# Nanobody design against an actinomycete Clp protease

The target was a Clp protease from Actinomycetes, possibly a single domain of it. The site was a mostly helical surface, where hydrophobic side chains lay among charged ones, together with the neighbouring N-terminal segment.

Target sequence: MFERFSTEAREVVKAAQEEARSRGDRGIGTEHLLFALTRNEGPAGEALRGCGVFRGAAGDAVDALPDRDGLDAEALRVLGIDIDAVRDAAEDAFGPGALDAPRGPRRDRAPKGHIPFKPESKKVLELSLRQSLRLKHKYIGSGHILLGLLQDRRVPAARALTGAGVNLDALCDDVTRRIPPQAA

Starting nanobody (VHH): QWQLVESGGGLVQAGGSLRLSCTASGRLSGLVIMGWYRQTAGNEREWVAFIYSTGITEYADSVKGRFTISRDNAKNTVYLQMNSLKPEDTAVYYCARMDLLAESEEEGLYWGQGTPVTVSS

A model of the two together, with the target as the first chain:
Amino acid sequence: MFERFSTEAREVVKAAQEEARSRGDRGIGTEHLLFALTRNEGPAGEALRGCGVFRGAAGDAVDALPDRDGLDAEALRVLGIDIDAVRDAAEDAFGPGALDAPRGPRRDRAPKGHIPFKPESKKVLELSLRQSLRLKHKYIGSGHILLGLLQDRRVPAARALTGAGVNLDALCDDVTRRIPPQAA
Amino acid sequence: QWQLVESGGGLVQAGGSLRLSCTASGRLSGLVIMGWYRQTAGNEREWVAFIYSTGITEYADSVKGRFTISRDNAKNTVYLQMNSLKPEDTAVYYCARMDLLAESEEEGLYWGQGTPVTVSS
């Protein structure tokens, strides 16, 4: 029998797409998976909330990351680099919005349909199957997605949790204990 | 429309080798996993090996160290190199394409026609 996402795991993935859509993001990142997991009613959500990681805390932790996918304006400002001046020069040369994703009314247009997974998020979801196989489970649930997210600790969501002071080994152990051997 | 074409099965002596191939129509993209299952008479299909879109591989314990799954993206083809074959490996081998995010098994799982492998003593 081939392992597949349970109903709760598919709901996590759908919620991650809605998180990306609501932020106007063009791709589903590991941060959106984390946000969706914090709201999950199953093992992943229970483990995250058990160590104080609610949706708001996850958002704050992600927002505190330096160099996530672009320039960190505050870090650059500390170094004497004016990100607004760089933006103005680029827009003078290439037109308004040259450095930005679509903004204002256009943000809603970019994610009208299916929002694709970023490469690291695809890897997290594929590693959730590895975690299910390792535990000898025949389904993929929310807990396996969280374990997959924590397997490569350099992904943005895992770095955010570390930066917020979460003990990732303890989190892995806790969610593993919560995952039932068969889907509910 | 997805189609899977398998080849490479047959009769081989114990200790021998075979290489199975599976060519998929269309691109291997998204959250799609390719792999191999096998089935003996009177039993359910069991998984043998998977290869992820990222190139990561998984093996069932019974074949680990003897079988190797690989992919040629230019040809949309997945291979299963089977070495040190045992009579217990005798089965019909099925190529499978799986979309982990499909809402139903019918939409998310495609099988090849199967290729018989017989390992004689």

All structures and binding outcomes here were predicted by computer, and none was measured. Numbering is sequential along each chain and follows no antibody scheme. Target residues are labelled as such, and all others belong to the nanobody. Each mutant was made from the incumbent, the best design up to that point, and its mutations were kept only if it took over.

In the starting model, CDR2 lay along the helix bearing target Glu126, Leu129, Arg130 and Leu133, while CDR3 reached target Phe2, Arg4, Phe5, Val13 and Phe117.

## CDR3 at the target's N-terminus

The mutant carrying p.Leu100Trp and p.Glu105Phe ranked far worse than the starting design. Leu100 had rested against target Phe5 and Glu105 against target Arg4, but with the two aromatics the nanobody could not be placed reliably. Their bulk may have been more than this surface could accommodate.

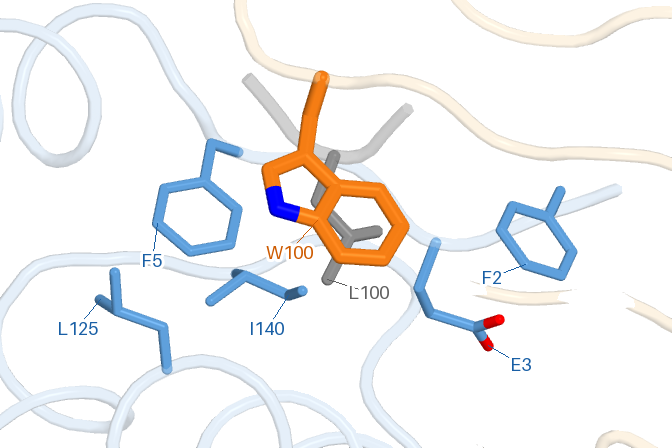
The p.Leu100Trp mutation laid onto the earlier pose, with the old side chain gray, the new one orange and target residues, including Phe5 and Leu125, blue. In every panel, a dashed line is a polar contact in that particular model; the text follows the consensus of the predictions, so the two can differ.

Combining p.Glu105Pro with p.Gly108Ala left the ranking essentially unchanged, so the starting design stayed. Both new residues only grazed target Arg10. Position 105 gave up its packing with target Arg4 and Met98 left target Phe2, losses perhaps offset by a new salt bridge from framework Glu44 to target Lys138.

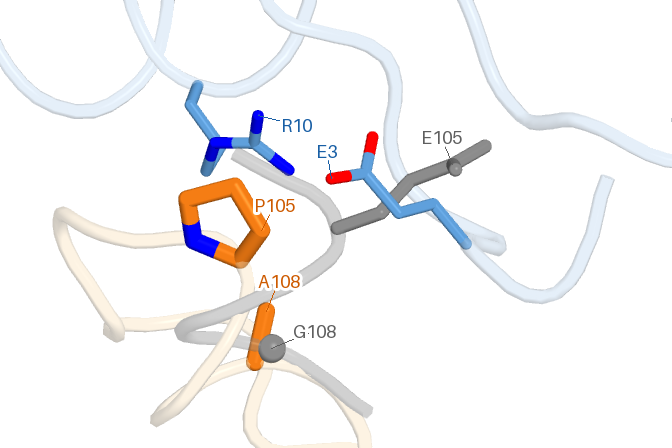
The p.Glu105Pro and p.Gly108Ala mutations near target Glu3 and Arg10, with the old binder laid onto the new pose.

## CDR2 and its neighbours along the helix

With p.Ile56Tyr and p.Thr57Trp, the nanobody was predicted to bind more weakly. Both original residues had sat at the rim, in light contact with target Arg130. The mutant gave no dependable pose, so no contacts were available to explain the decline.

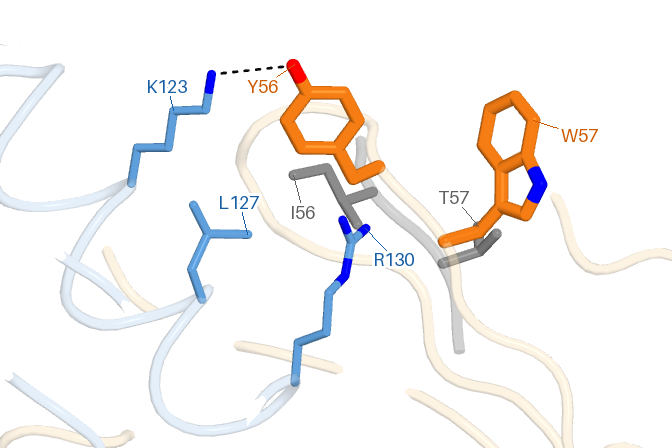
The p.Ile56Tyr and p.Thr57Trp mutations beside target Lys123, Leu127 and Arg130.

The pair p.Ile33Val and p.Ile56Leu ranked better and became the incumbent. In CDR1, Val33 packed against target Leu129, which the larger isoleucine had only brushed, while Leu56 stayed peripheral. The Thr57 backbone gained a hydrogen bond to target Arg130, and Leu100 added a main-chain bond with target Phe5 and packing with target Leu129, although Tyr37 and Glu105 each lost a contact. Trimming position 33 may have let the nanobody settle closer, but neither mutation was tested alone.

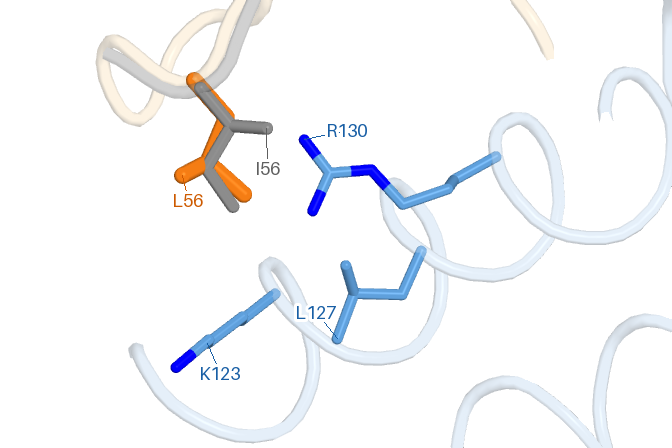
The p.Ile56Leu mutation with target Lys123, Leu127 and Arg130.

Introducing p.Ser53Thr and p.Glu103Arg gave a worse ranking. Ser53 had hydrogen-bonded to target Glu126 through both backbone and side chain, whereas threonine kept only the side-chain bond. In CDR3, Arg103 lay against target Arg10, in a basic patch that glutamate had merely skirted. Either the lost bond or charge repulsion could have been responsible.

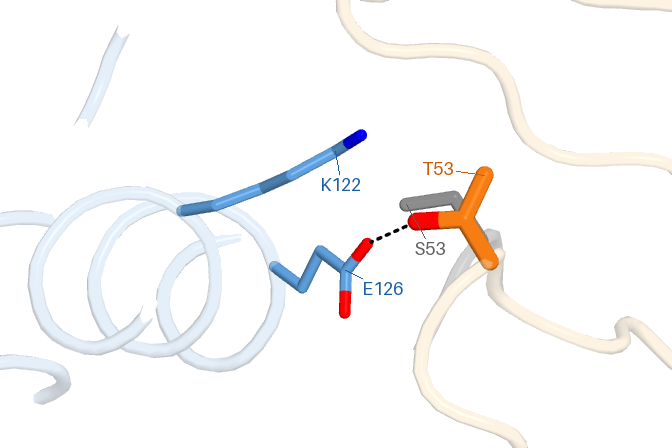
The p.Ser53Thr mutation with target Lys122 and Glu126.

Predicted binding was much weaker with p.Ser53His and p.Met98Tyr. Ser53 had held target Glu126 and Met98 had leaned on target Phe2, and no reliable complex emerged once they were replaced. Rigid rings probably fitted poorly where a small hydroxyl and a flexible chain had been.

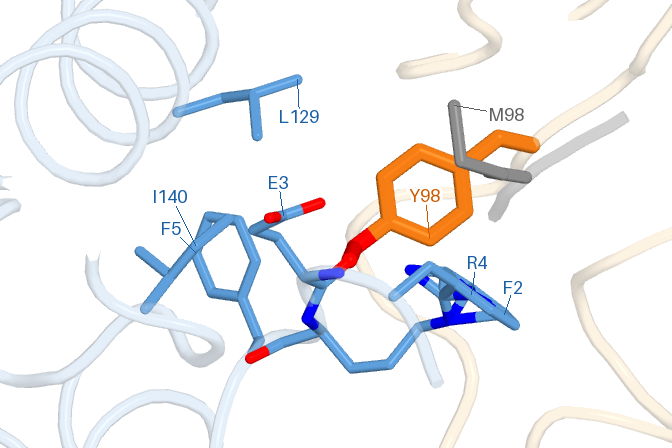
The p.Met98Tyr mutation among target Phe2, Phe5, Leu129 and Ile140.

A mutant combining p.Phe50Val, p.Tyr52Pro, p.Thr54Arg and p.Leu56Phe ranked worse. Val50 scarcely reached target Leu129 and Leu133, which phenylalanine had covered, and Pro52 kept only the tyrosine's contact with target Glu126. Arg54 bonded to that glutamate through its backbone instead of its side chain. Phe56 gained packing with target Glu126, Leu127 and Arg130, apparently too little to make up for uncovering the helix's hydrophobic face.

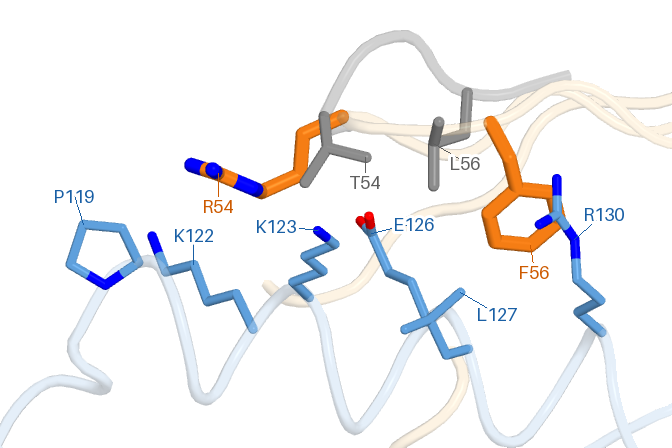
The p.Thr54Arg and p.Leu56Phe mutations along target Lys122, Glu126, Leu127 and Arg130.

Together, p.Tyr52Asn and p.Ala102Leu ranked far worse. Tyr52 had spanned target Glu126 and Leu129 and bonded to the backbone of target Arg130, while Ala102 had made only glancing contacts. The mutant's placement was uncertain, but losing the broad aromatic surface was a plausible cause.

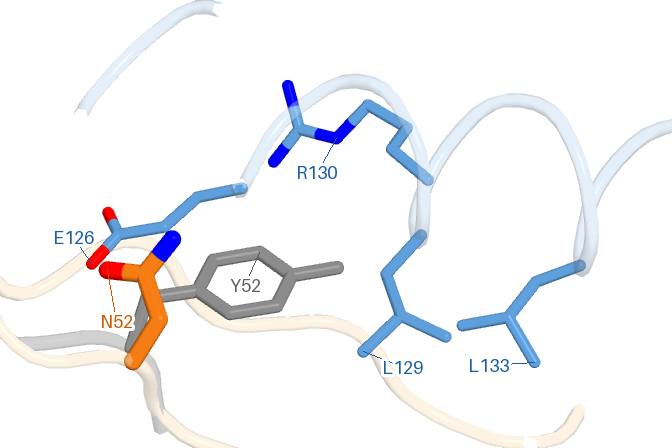
The p.Tyr52Asn mutation laid onto the earlier pose, with target Glu126, Leu129, Arg130 and Leu133.

## CDR3 between the N-terminus and the helix

The mutations p.Leu100Met and p.Gly108Tyr were predicted to weaken binding greatly. Met100 still met target Phe5 but lacked leucine's main-chain bond to it and its contact with target Leu129. Tyr108 reached target Arg4 and the backbone of target Glu3, where glycine had contributed little, yet Thr57 lost its bond to target Arg130 and Met98 its packing with target Phe2. Branched leucine may have seated the loop better.

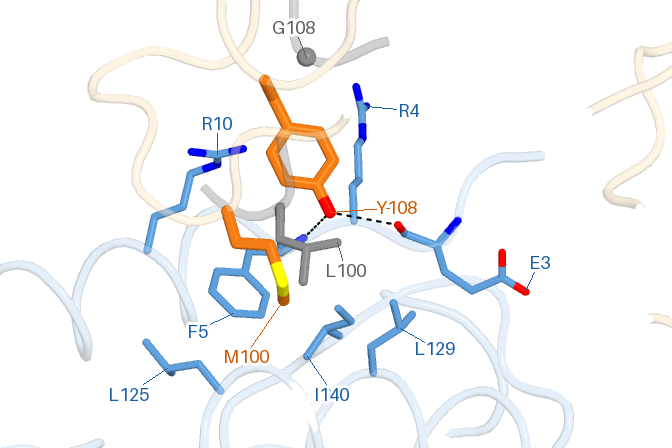
The p.Leu100Met and p.Gly108Tyr mutations with target Glu3, Arg4, Phe5 and Leu129.

The set p.Phe50Tyr, p.Met98Val, p.Leu100His and p.Ser104Lys ranked worse. His100 kept leucine's contacts and added a bond to the backbone of target Glu3, while Val98 and Lys104 behaved much like their predecessors. However, Tyr50 lost target Leu133 and Leu101 lost target Phe117. The extra hydrogen bonding may not have repaid the cost of putting polar groups against a hydrophobic surface.

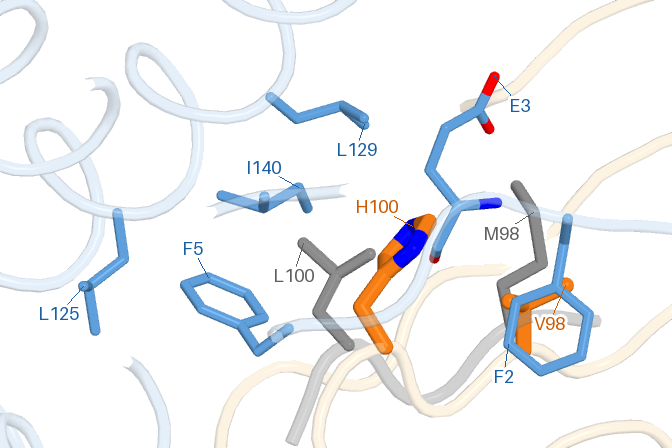
The p.Leu100His and p.Met98Val mutations with target Phe2, Glu3, Phe5 and Leu129.

## Around target Arg130 and the aromatic patch

Tighter binding was predicted for p.Glu58Asp with p.Met98Leu, and this mutant became the incumbent. Asp58 kept the salt bridge to target Arg130 on a shorter side chain, and Leu56 now packed against the same arginine. Much was also lost: position 58 left target Leu133, position 98 left target Phe2, Thr54 loosened from target Glu126, and Leu100 lost its main-chain bond. The contacts alone did not explain the gain.

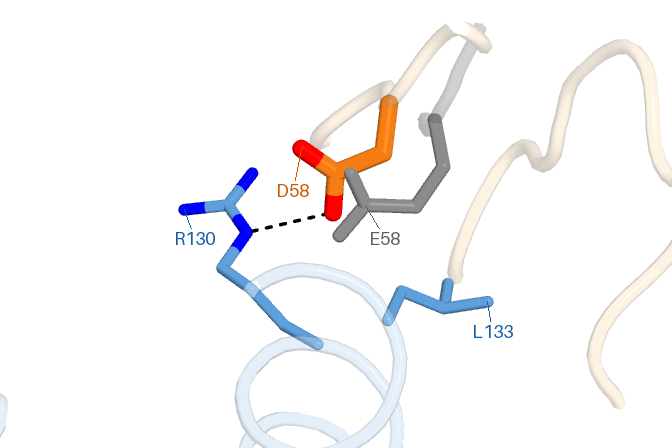
The p.Glu58Asp mutation with target Arg130 and Leu133.

The mutant with p.Asp58Glu and p.Leu109Asp ranked worse. Glu58 kept the salt bridge and recovered target Leu133, and the Thr54 and Leu100 hydrogen bonds returned, but Leu56 came away from target Arg130. Asp109 formed a salt bridge with target Arg4 while still lying on target Phe2, where a carboxylate was probably a poorer partner than leucine.

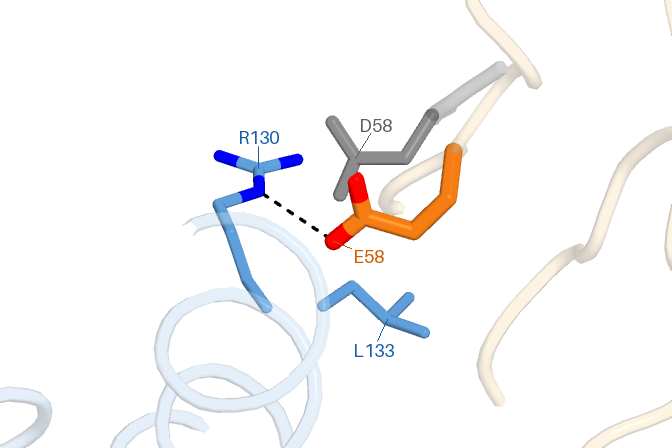
The p.Asp58Glu mutation with target Arg130 and Leu133.

Applying p.Tyr52Phe, p.Thr54Lys, p.Thr57Tyr and p.Leu101Val made the ranking far worse. Phe52 preserved tyrosine's packing, but the pose shifted. Lys54 found no stable partner, Tyr57 lost the backbone bond to target Arg130, and Asp58 stopped packing there. Val101 retained target Phe117 without reaching target Val13. The damage seemed to be spread across both loops.

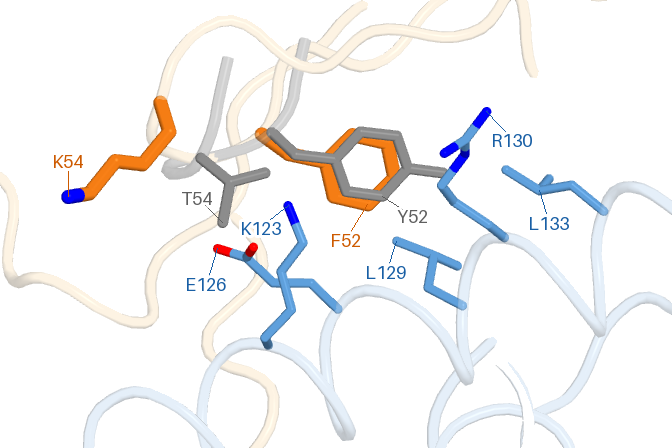
The p.Tyr52Phe and p.Thr54Lys mutations with target Lys123, Glu126, Leu129 and Arg130.

A mutant bearing p.Thr54Ser, p.Thr57Ile, p.Ser104Thr and p.Leu109Ile ranked better and took over as incumbent. Where Thr54 had hardly touched target Glu126, Ser54 bonded to it through both backbone and hydroxyl. Ile57 preserved the backbone bond to target Arg130, Thr104 grazed target Arg10, and position 109 moved from target Phe2 to target Arg4. In the framework, Arg45 picked up target Phe2 and Glu44 paired with target Lys138, while in CDR2 Asp58 reached target Leu133. Two adjacent serines around one carboxylate offered a likely explanation, though no mutation was isolated.

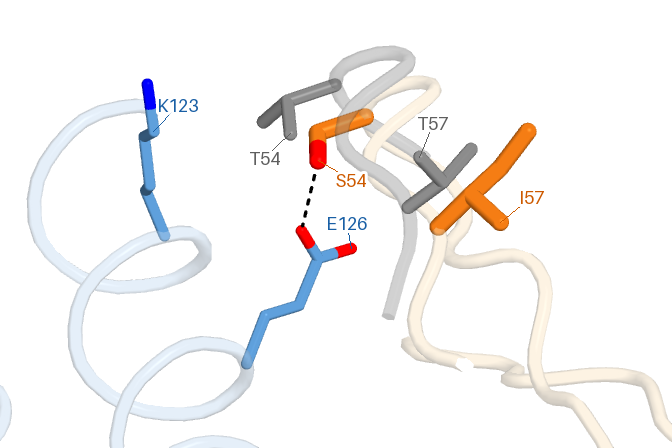
The p.Thr54Ser and p.Thr57Ile mutations with target Lys123 and Glu126.

With p.Asp58Glu and p.Leu101Phe, the design was predicted to bind far more weakly. Glu58 made the same contacts as aspartate, and Phe101 extended beyond target Phe117 to target Phe5, Val13 and Leu125. Meanwhile Ser53 lost its backbone bond to target Glu126, Leu100 left that residue, and Arg45 left target Phe2. The larger side chains may have gained local contact at the expense of the overall fit.

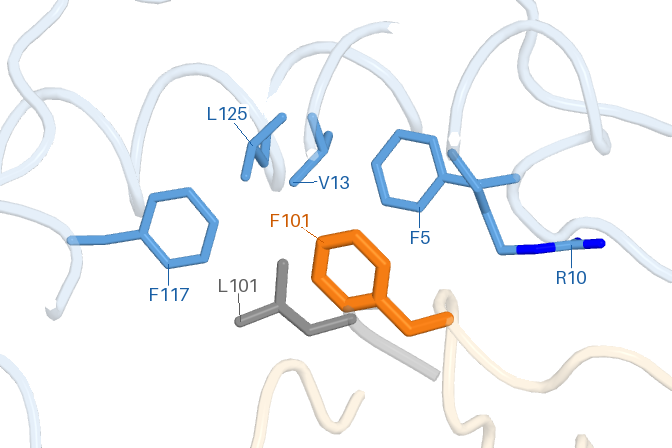
The p.Leu101Phe mutation among target Phe5, Val13, Phe117 and Leu125.

## The CDR2 tip at target Glu126

The combination of p.Ser53Thr and p.Ser54Glu ranked far worse. Thr53 held target Glu126 by its backbone alone, and Glu54 made neither of serine's bonds. Setting one carboxylate beside another probably added repulsion to the loss of hydrogen bonding.

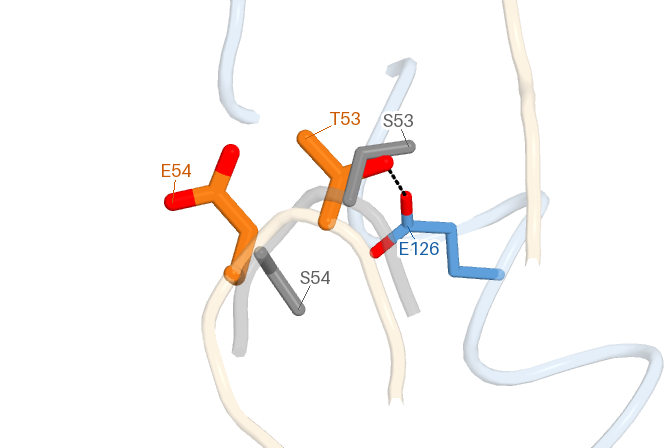
The p.Ser54Glu and p.Ser53Thr mutations beside target Glu126.

For p.Tyr52Phe with p.Ser53Ala, predicted binding fell sharply. Phe52 packed as tyrosine had, but Ala53 no longer bonded to target Glu126, and Leu31 slipped from target Lys122 and Glu126. This pointed to the missing serine hydroxyl, although a role for the tyrosine hydroxyl could not be excluded.

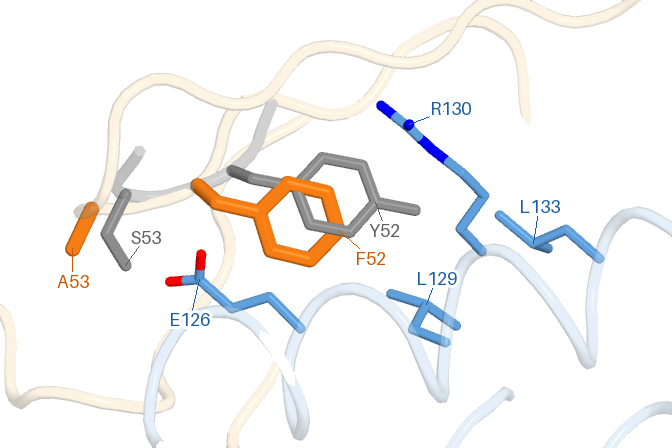
The p.Tyr52Phe and p.Ser53Ala mutations with target Glu126, Leu129, Arg130 and Leu133.

The p.Ser54Leu and p.Asp58Lys mutant ranked far below the incumbent. It yielded no trustworthy pose, so any explanation rested on the old contacts. Leucine removed a hydroxyl that had bonded to target Glu126, and lysine replaced the acidic partner of target Arg130 with a charge likely to repel it.

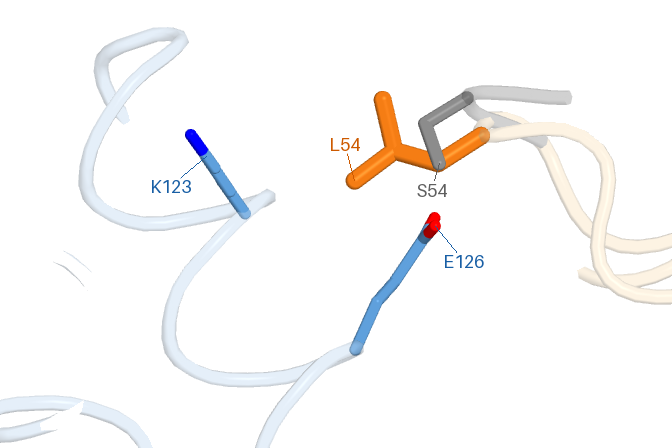
The p.Ser54Leu mutation with target Lys123 and Glu126.

## The whole interface

The best design overall carried p.Ile33Val, p.Thr54Ser, p.Ile56Leu, p.Thr57Ile, p.Glu58Asp, p.Met98Leu, p.Ser104Thr and p.Leu109Ile. It ranked far better than the start, and its interface was modelled with confidence.

Final sequence: QWQLVESGGGLVQAGGSLRLSCTASGRLSGLVVMGWYRQTAGNEREWVAFIYSSGLIDYADSVKGRFTISRDNAKNTVYLQMNSLKPEDTAVYYCARLDLLAETEEEGIYWGQGTPVTVSS

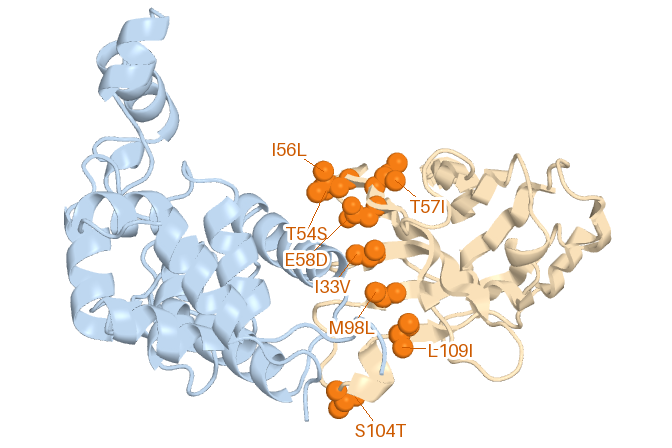
The final complex, with the target pale blue, the nanobody pale orange and side chains that differ from the start as orange spheres.

The predictions favored two polar anchors on the helix: serines at positions 53 and 54 to hydrogen-bond with target Glu126, and an acid at 58, preferably aspartate, to pair with target Arg130. They also favored hydrophobic cover for target Leu129 and Leu133, supplied by Val33, Trp47, Phe50 and Tyr52, with Leu31 on target Leu125 and aliphatic residues at 56 and 57. In CDR3, leucines at 100 and 101 suited target Phe5 and Phe117.

Mutants fared worse when they carried aromatic rings at 56, 57, 98, 100 or 101, replacements for Phe50, Tyr52 or Ser53, a charged or bulky residue at 54, or a positive charge facing the target's arginines. Because mutations always came in groups, these preferences remained inferences. Overall, the predictions favored small adjustments of side-chain length and branching that preserved both anchors, and added contact alone was a poor guide to a better design.